Mutating a nanobody against an AsnC family regulator

The target is an AsnC family transcriptional regulator from Paracoccaceae, or possibly one domain of it.

Target sequence: MNCVFVQFRCIPGTTYDVAAAIYDREVVSELYSTSGEYDLIAKVYIPEGEDVGHYLTENLFDVPGISRTLTTMTFKAF

Starting nanobody, numbered sequentially along the chain: DVQLVESGGGLVQPGGSLRLSCAASESISGIPEMAWYRQGPGEQRELVAVIYLSGNPLYADSVKGRFTISRDNAKNMVYLLMSNLRPEDTAVYYCNRHRRSPWGQGTQVTVSS

Backbone model:
């Protein structure tokens, strides 16, 4: 099963609110707050046959408070 | 599905105030975000304000300092207090949990000089 990792940068003061909204979309398997350039990281399993970009855009990227995203594709799980 | 009914719109002079109300058919106390949107003639629907379950609000730049969003989870209500209204605020206003509910009919706000 393929997954991607998505990092989210949030408008200051909104990180935990944005996290709650992201989680409510019921498409992330794991969600963590992080230090550094981004505020959150999510593990997302892409359903078979779905386009990664469309799936993420339709389900996650329109959550209010997200200012920037970075998607990391994966190839192999060990 | 949560049904949402907007009300409180009307005709107002520039500089005036108006309070919009949004009644939900089901409990909103578990909904992480509720929002107001607006759509002007021939325009796309745009986000105006968000109220998170925490009570933290987020505003579009065009309405900051003039609009106040709030929610009353006990009454299943979301409100938008609009002050210092301008002609460009003229639009149909909608309440929604961002594409997770059917859009209501909206409430028309008209600001005429």
């Amino acid at each position: 099963m393929n997954c991607v990792f998505v990092q989210f940068r949030c408008i200051p003061g909104t990180t935990y609110d944005v996290a709650a909204a992201i989680y409510d979309r019921e498409v992330v398997s794991e969600l963590y707050s992080t230090s550094g350039e981004y505020d959150l990281i999510a593990k997302v399993y892409i359903p078979e046959g779905e386009d990664v970009g469309h799936y993420l855009t339709e389900n996650l990227f329109d959550v209010p408070g997200i200012s920037r995203t970075l998607t990391t594709m994966t190839f192999k799980a060990f | 599905d949560v049904q949402l009914v907007e009300s409180g719109g009307g005709l107002v002079q520039p500089g005036g105030s108006l309070r919009l109300s949004c009644a939900a058919s089901e409990s909103i106390s578990g909904i992480p975000e509720m929002a107001w949107y607006r759509q002007g003639p021939g325009e796309q629907r745009e986000l105006v304000a968000v109220i998170y379950l925490s009570g933290n609000p987020l505003y579009a730049d065009s309405v900051k300092g003039r609009f106040t969003i709030s929610r009353d989870n006990a009454k299943n209500m979301v409100y938008l207090l609009m002050s210092n209204l301008r002609p460009e605020d003229t639009a149909v206003y909608y309440c929604n949990r961002h594409r997770r509910s059917p859009w209501g009919q909206g409430t028309q706000v008209t600001v005429s000089s």

Every structure and binding outcome here comes from computed predictions of the interface, not from measurement.

Q: What happens when the binder's CDR3 loop takes the mutation S101A?

A: The mutant ranks better than the start and becomes the template, the design that later mutants are made from and compared with. Neither serine nor alanine steadily touches the target, so the effect is probably indirect. Binder L58 moves from target P64 to T14, binder H98 moves from target D62 to R25, and binder R100 settles against target E58.

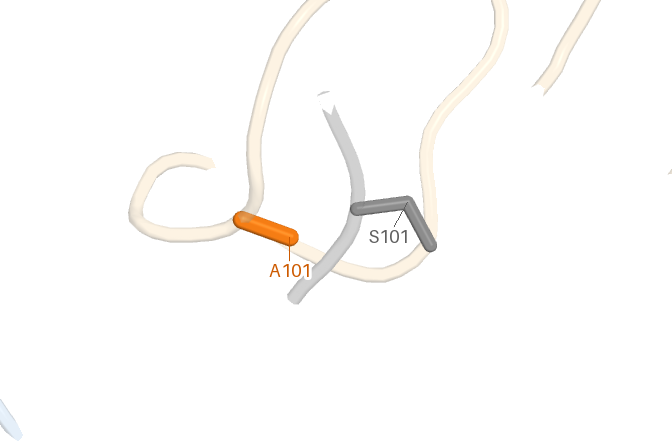
S101A, with the old side chain gray and the new one orange; target residues, blue in close-ups, are too distant to draw here. Dashes in these pictures mark polar contacts in a single prediction; the text goes by what most predictions agree on, which may be fewer bonds.

Q: How does V50M, in the binder's CDR2, fare?

A: It ranks far worse. Valine rests against P64 in a target loop, while the methionine mutant cannot be placed reliably. The longer side chain may not fit there.

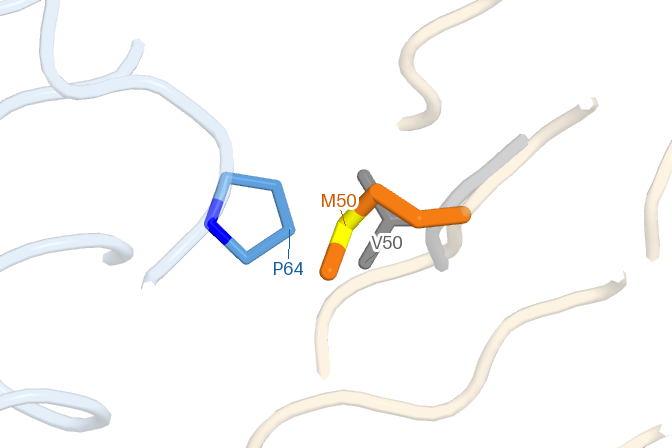
V50M beside target P64.

Q: What does S54Y, also in CDR2, do?

A: It is predicted to bind worse. Serine hydrogen bonds to D17 on a target helix. Tyrosine lies against D17, which now bonds to the binder's backbone at Y54 and G55. Binder N56 loses its hydrogen bonds to target G13 and D17, suggesting that the bulky ring disturbs the loop.

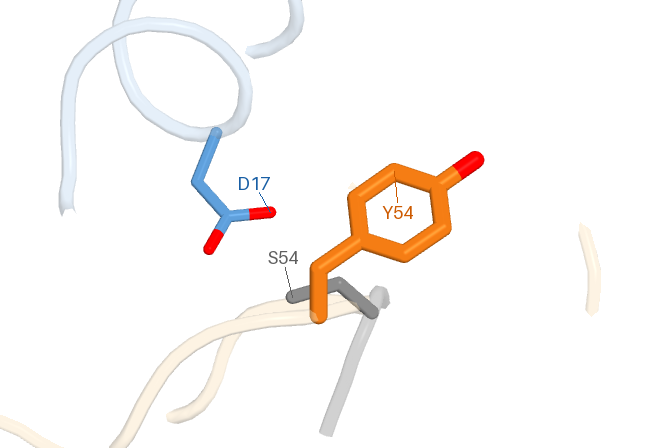
S54Y beside target D17.

Q: R99K keeps a positive charge in CDR3. How does it compare?

A: The result is a predicted loss. Lysine forms a salt bridge with target D62, which the template's arginine only grazes. However, binder R100 leaves target E58 and binder L58 shifts from target T14 to P64, changes that may outweigh the new bridge.

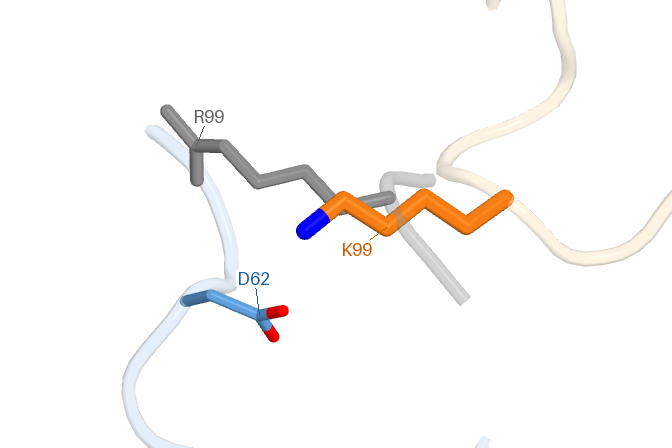
R99K with target D62.

Q: What follows from Y52D in CDR2?

A: A large predicted loss follows. Tyrosine leans on target D17 and hydrogen bonds to the backbone of target P64, whereas the mutant has no dependable binding pose. Removing the ring and putting a negative charge near D17 could both contribute.

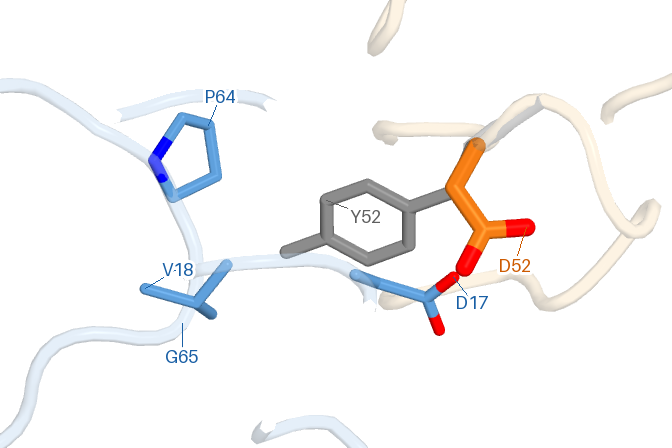
Y52D laid onto the template's pose, with target D17, V18, P64 and G65.

Q: What if R100Q removes a charge from CDR3?

A: The mutant ranks worse. Arginine lies against E58 on a target helix, while glutamine makes no lasting contact. Binder L58 picks up target P64, but this apparently does not replace a long, positive side chain beside an acidic residue.

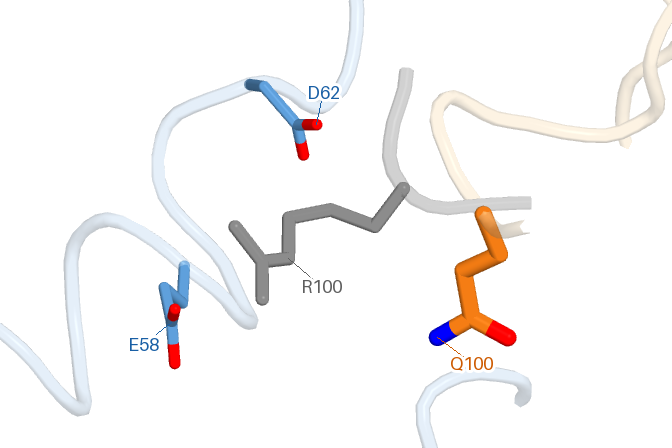
R100Q with target E58 and D62.

Q: How does a lysine in CDR2, Y52K, perform?

A: It is predicted to bind far worse, and no trustworthy pose emerges. Lysine could in principle pair with target D17, but opposite charge seems no substitute for tyrosine's fit against target D17 and P64.

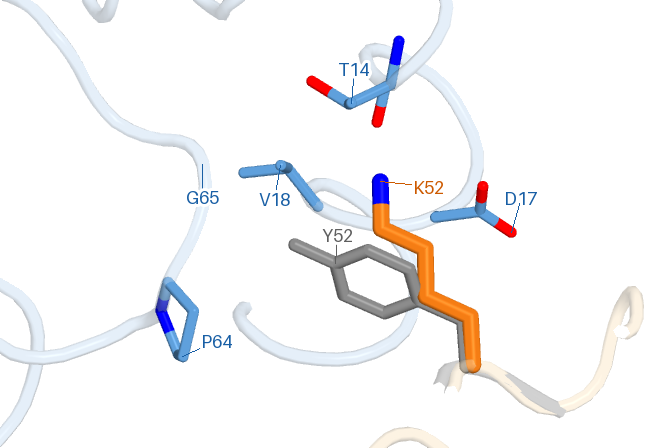
Y52K laid onto the template's pose, with target T14, D17, V18, P64 and G65.

Q: What does E33Y do in the binder's CDR1?

A: It brings a predicted gain, and the template now carries both E33Y and S101A. Glutamate touches target A21 and forms a salt bridge with target R25. Tyrosine keeps the A21 contact, hydrogen bonds to R25 and also reaches target P64. Its ring plausibly suits the nonpolar alanine and proline while its hydroxyl gives the arginine a polar partner.

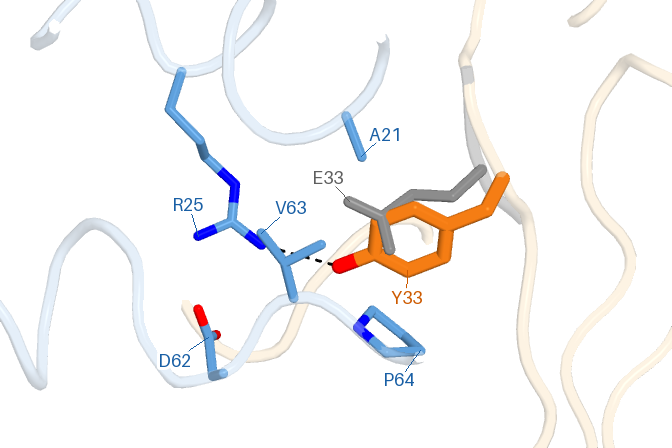
E33Y with target A21, R25, D62, V63 and P64.

Q: Where does the CDR2 mutant Y52P rank?

A: It ranks far worse than the new template, with no reliable placement on the target. Proline lacks the aromatic ring that lies against target D17, and it may also distort the binder's backbone.

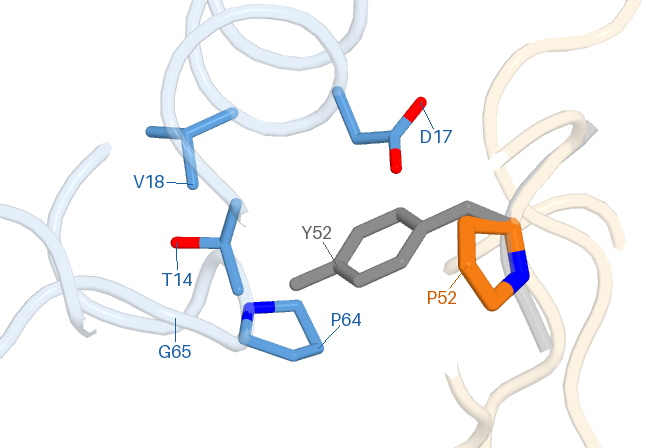
Y52P with target T14, D17, V18, P64 and G65.

Q: What is the effect of P32N in CDR1?

A: The mutant is predicted to bind worse. Proline sits against A20, A21 and D24 on a target helix. Asparagine still touches both alanines and hydrogen bonds to D24, while binder R99 gains contact with target D62. These contacts do not explain the loss, though proline's rigidity may help shape the loop.

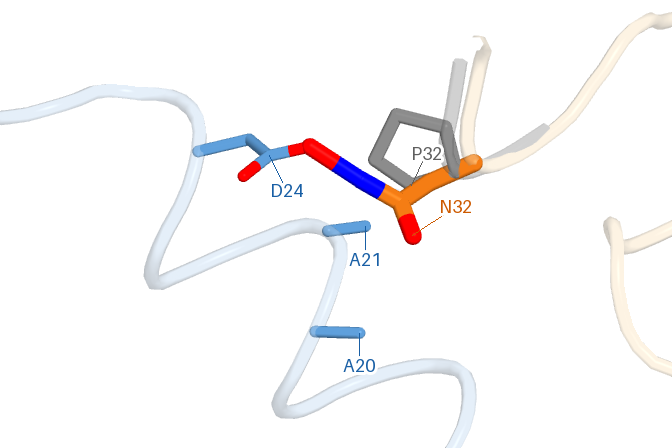
P32N with target A20, A21 and D24.

Q: S54N exchanges one polar CDR2 residue for another. What results?

A: This mutant ranks worse. Both residues hydrogen bond to target D17 and nothing else changes, so the contacts offer no explanation. The position may simply favor a smaller side chain.

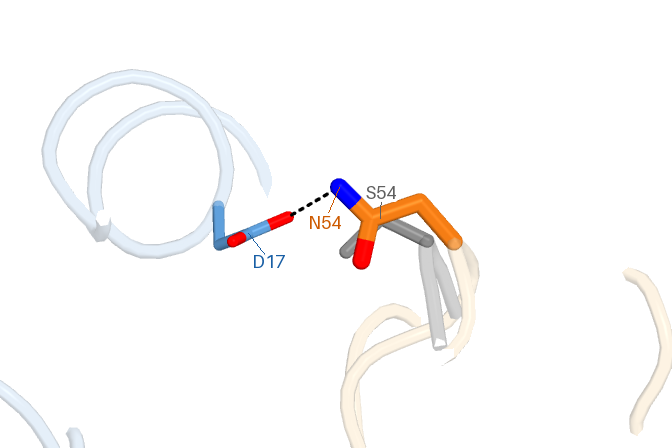
S54N beside target D17.

Q: How does methionine fare in CDR2, as Y52M?

A: The predicted loss is large. Methionine touches target D17 and P64 but lacks tyrosine's hydrogen bond to the P64 backbone, and binder L58 replaces framework residue L47 against that proline. A flexible hydrophobic chain seems a poor stand-in for a flat ring.

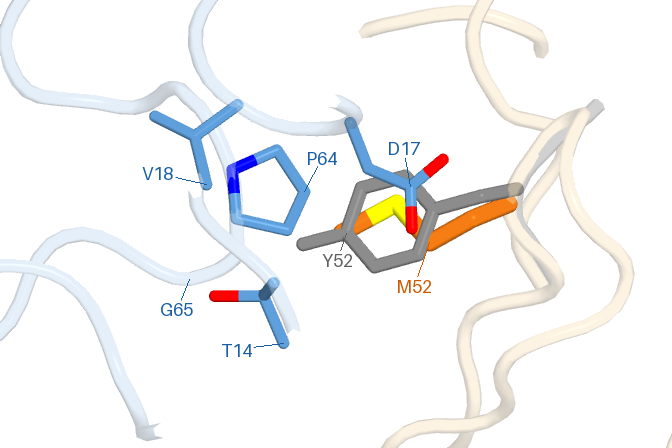
Y52M with target T14, D17, V18, P64 and G65.

Q: What happens when S54R adds a positive charge to CDR2?

A: It ranks far worse. Arginine forms no salt bridge with target D17, and serine's hydrogen bond gives way to bonds from the binder's backbone at R54 and G55. As with S54Y, binder N56 loses its bonds to target G13 and D17, again pointing to trouble with bulk.

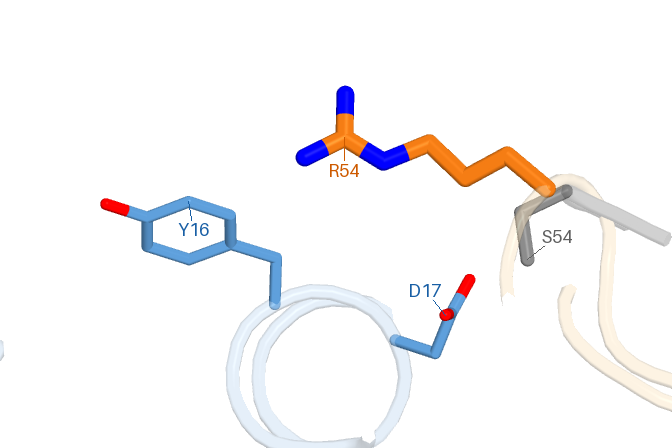
S54R with target Y16 and D17.

Q: How does Y33N in CDR1 compare with the template?

A: It is predicted to bind far worse. Asparagine keeps target P64 but loses A21 and R25, and binder L47 also leaves P64. A salt bridge gained between binder R97 and target D24 apparently cannot make up for the shorter reach.

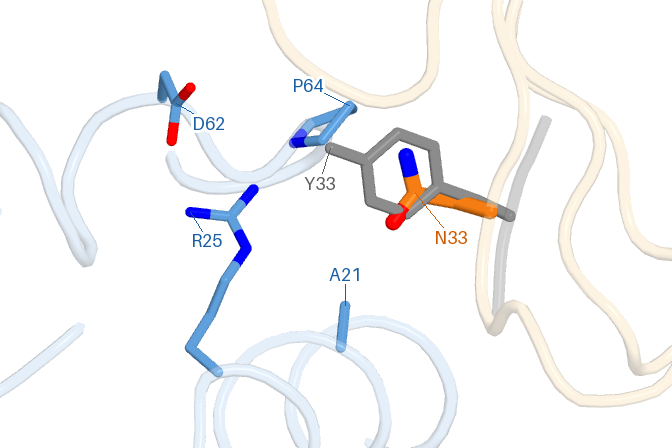
Y33N with target A21, R25, D62 and P64.

Q: Y52F removes a hydroxyl from CDR2. What does that do?

A: The mutant ranks about the same, and the template keeps Y52. Phenylalanine still lies against target D17, although the hydrogen bond to target P64 and binder L47's contact with P64 both disappear. Y52M loses these too and fares much worse, which suggests that the aromatic ring is what matters.

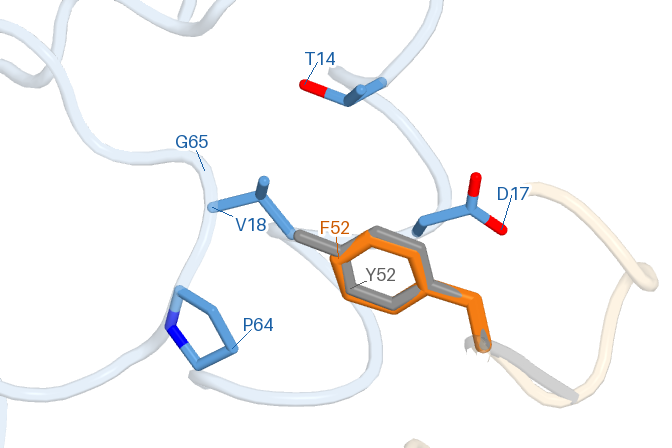
Y52F with target T14, D17, V18, P64 and G65.

Q: What about a different ring in CDR1, Y33H?

A: It gives a predicted loss. Histidine touches target P64 without holding A21 or R25, and binder L47 slips off P64. The loss is smaller than with asparagine, perhaps because a ring preserves some of tyrosine's packing.

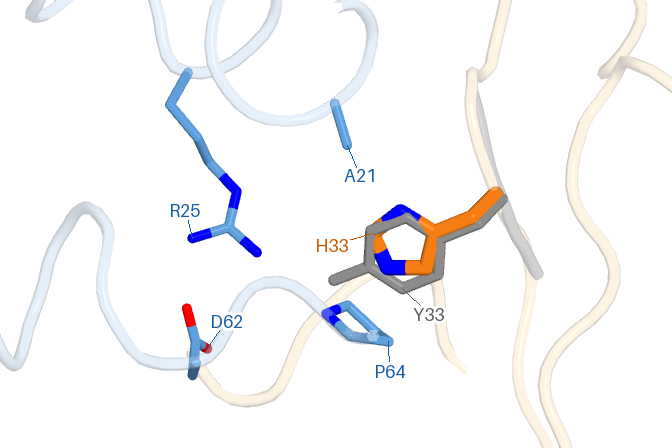
Y33H with target A21, R25, D62 and P64.

Q: How does arginine perform in CDR2, as Y52R?

A: This mutant ranks far worse, and its position on the target is uncertain. As with lysine, a positive side chain appears unable to replace the aromatic ring beside target D17.

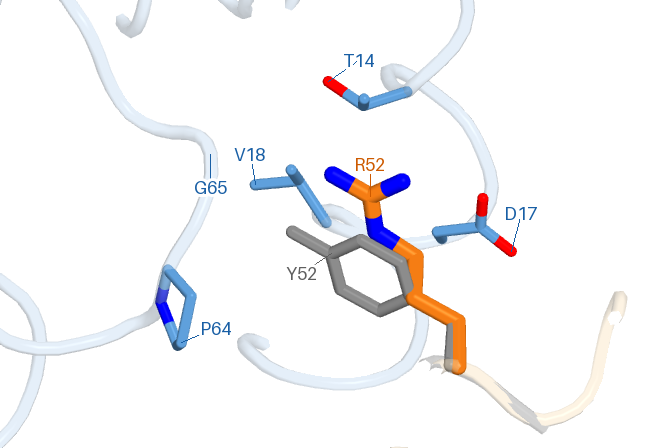
Y52R laid onto the template's pose, with target T14, D17, V18, P64 and G65.

Q: What comes of Y33I, a branched hydrophobic residue in CDR1?

A: It is predicted to bind far worse. Isoleucine keeps the contacts with target A21 and P64 but cannot hydrogen bond to R25. Binder H98 gains hydrogen bonds to target R25 and the D62 backbone without rescuing the mutant. Nonpolar contact alone seems insufficient at binder position 33.

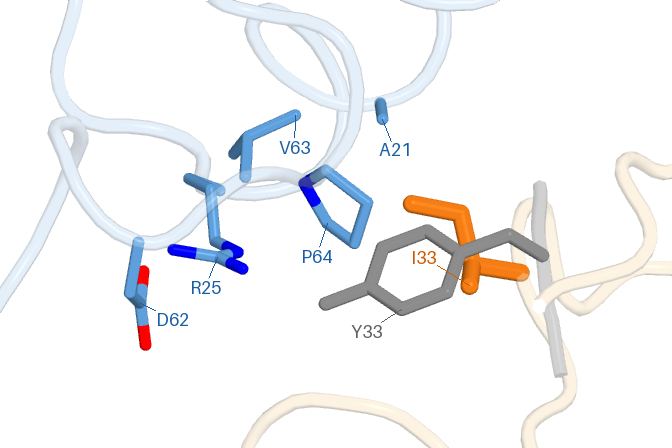
Y33I with target A21, R25, D62, V63 and P64.

Q: What does Y52S do in CDR2?

A: It brings a large predicted loss and leaves no convincing pose. Serine has a hydroxyl, but is probably too short to span target D17 and P64 as tyrosine does.

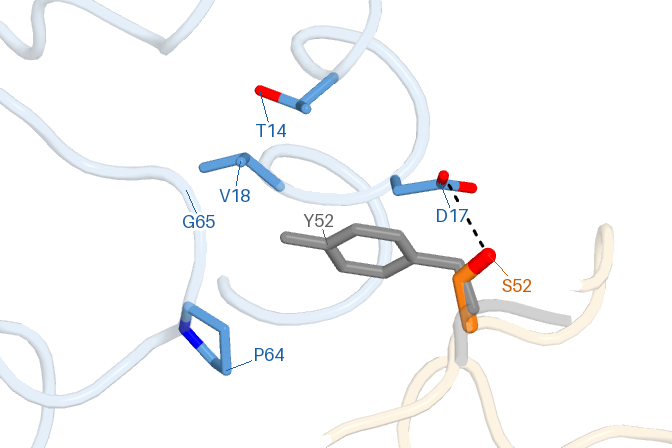
Y52S with target T14, D17, V18, P64 and G65.

The best design overall carries E33Y and S101A, ranks far better than the start, and has a confidently predicted interface.

Final sequence: DVQLVESGGGLVQPGGSLRLSCAASESISGIPYMAWYRQGPGEQRELVAVIYLSGNPLYADSVKGRFTISRDNAKNMVYLLMSNLRPEDTAVYYCNRHRRAPWGQGTQVTVSS

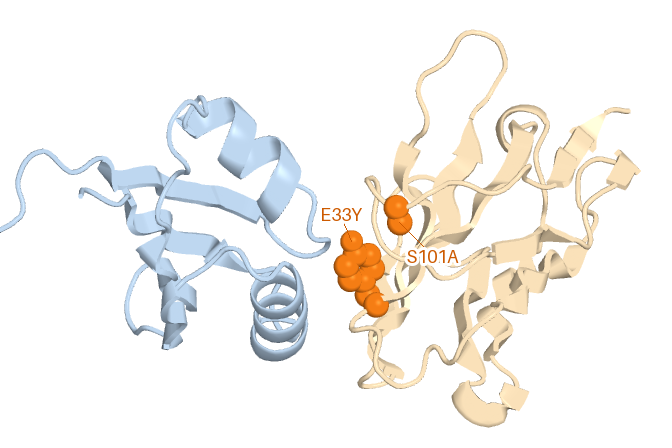
The final complex, with the target pale blue, the binder pale orange, and binder Y33 and A101 as orange spheres.

The predictions favor a binder that covers both the target helix running through D17, A21 and R25 and the target loop at P64, with aromatic residues spanning the two. Binder position 52 does best with tyrosine or phenylalanine, while charged residues, serine, proline and methionine all bring large predicted losses. Binder position 33 does best with tyrosine, which combines packing against target A21 and P64 with a hydrogen bond to R25.

Around them, the predictions favor the binder's rigid P32 against the helix, compact V50 alongside L47 on target P64, and small S54 bonding with target D17 next to N56. In CDR3 they prefer arginine over lysine at 99, arginine over glutamine at 100 near target E58, and alanine over serine at 101. They argue against larger side chains at binder positions 50 and 54, and against assuming that a new salt bridge or hydrogen bond will improve predicted binding.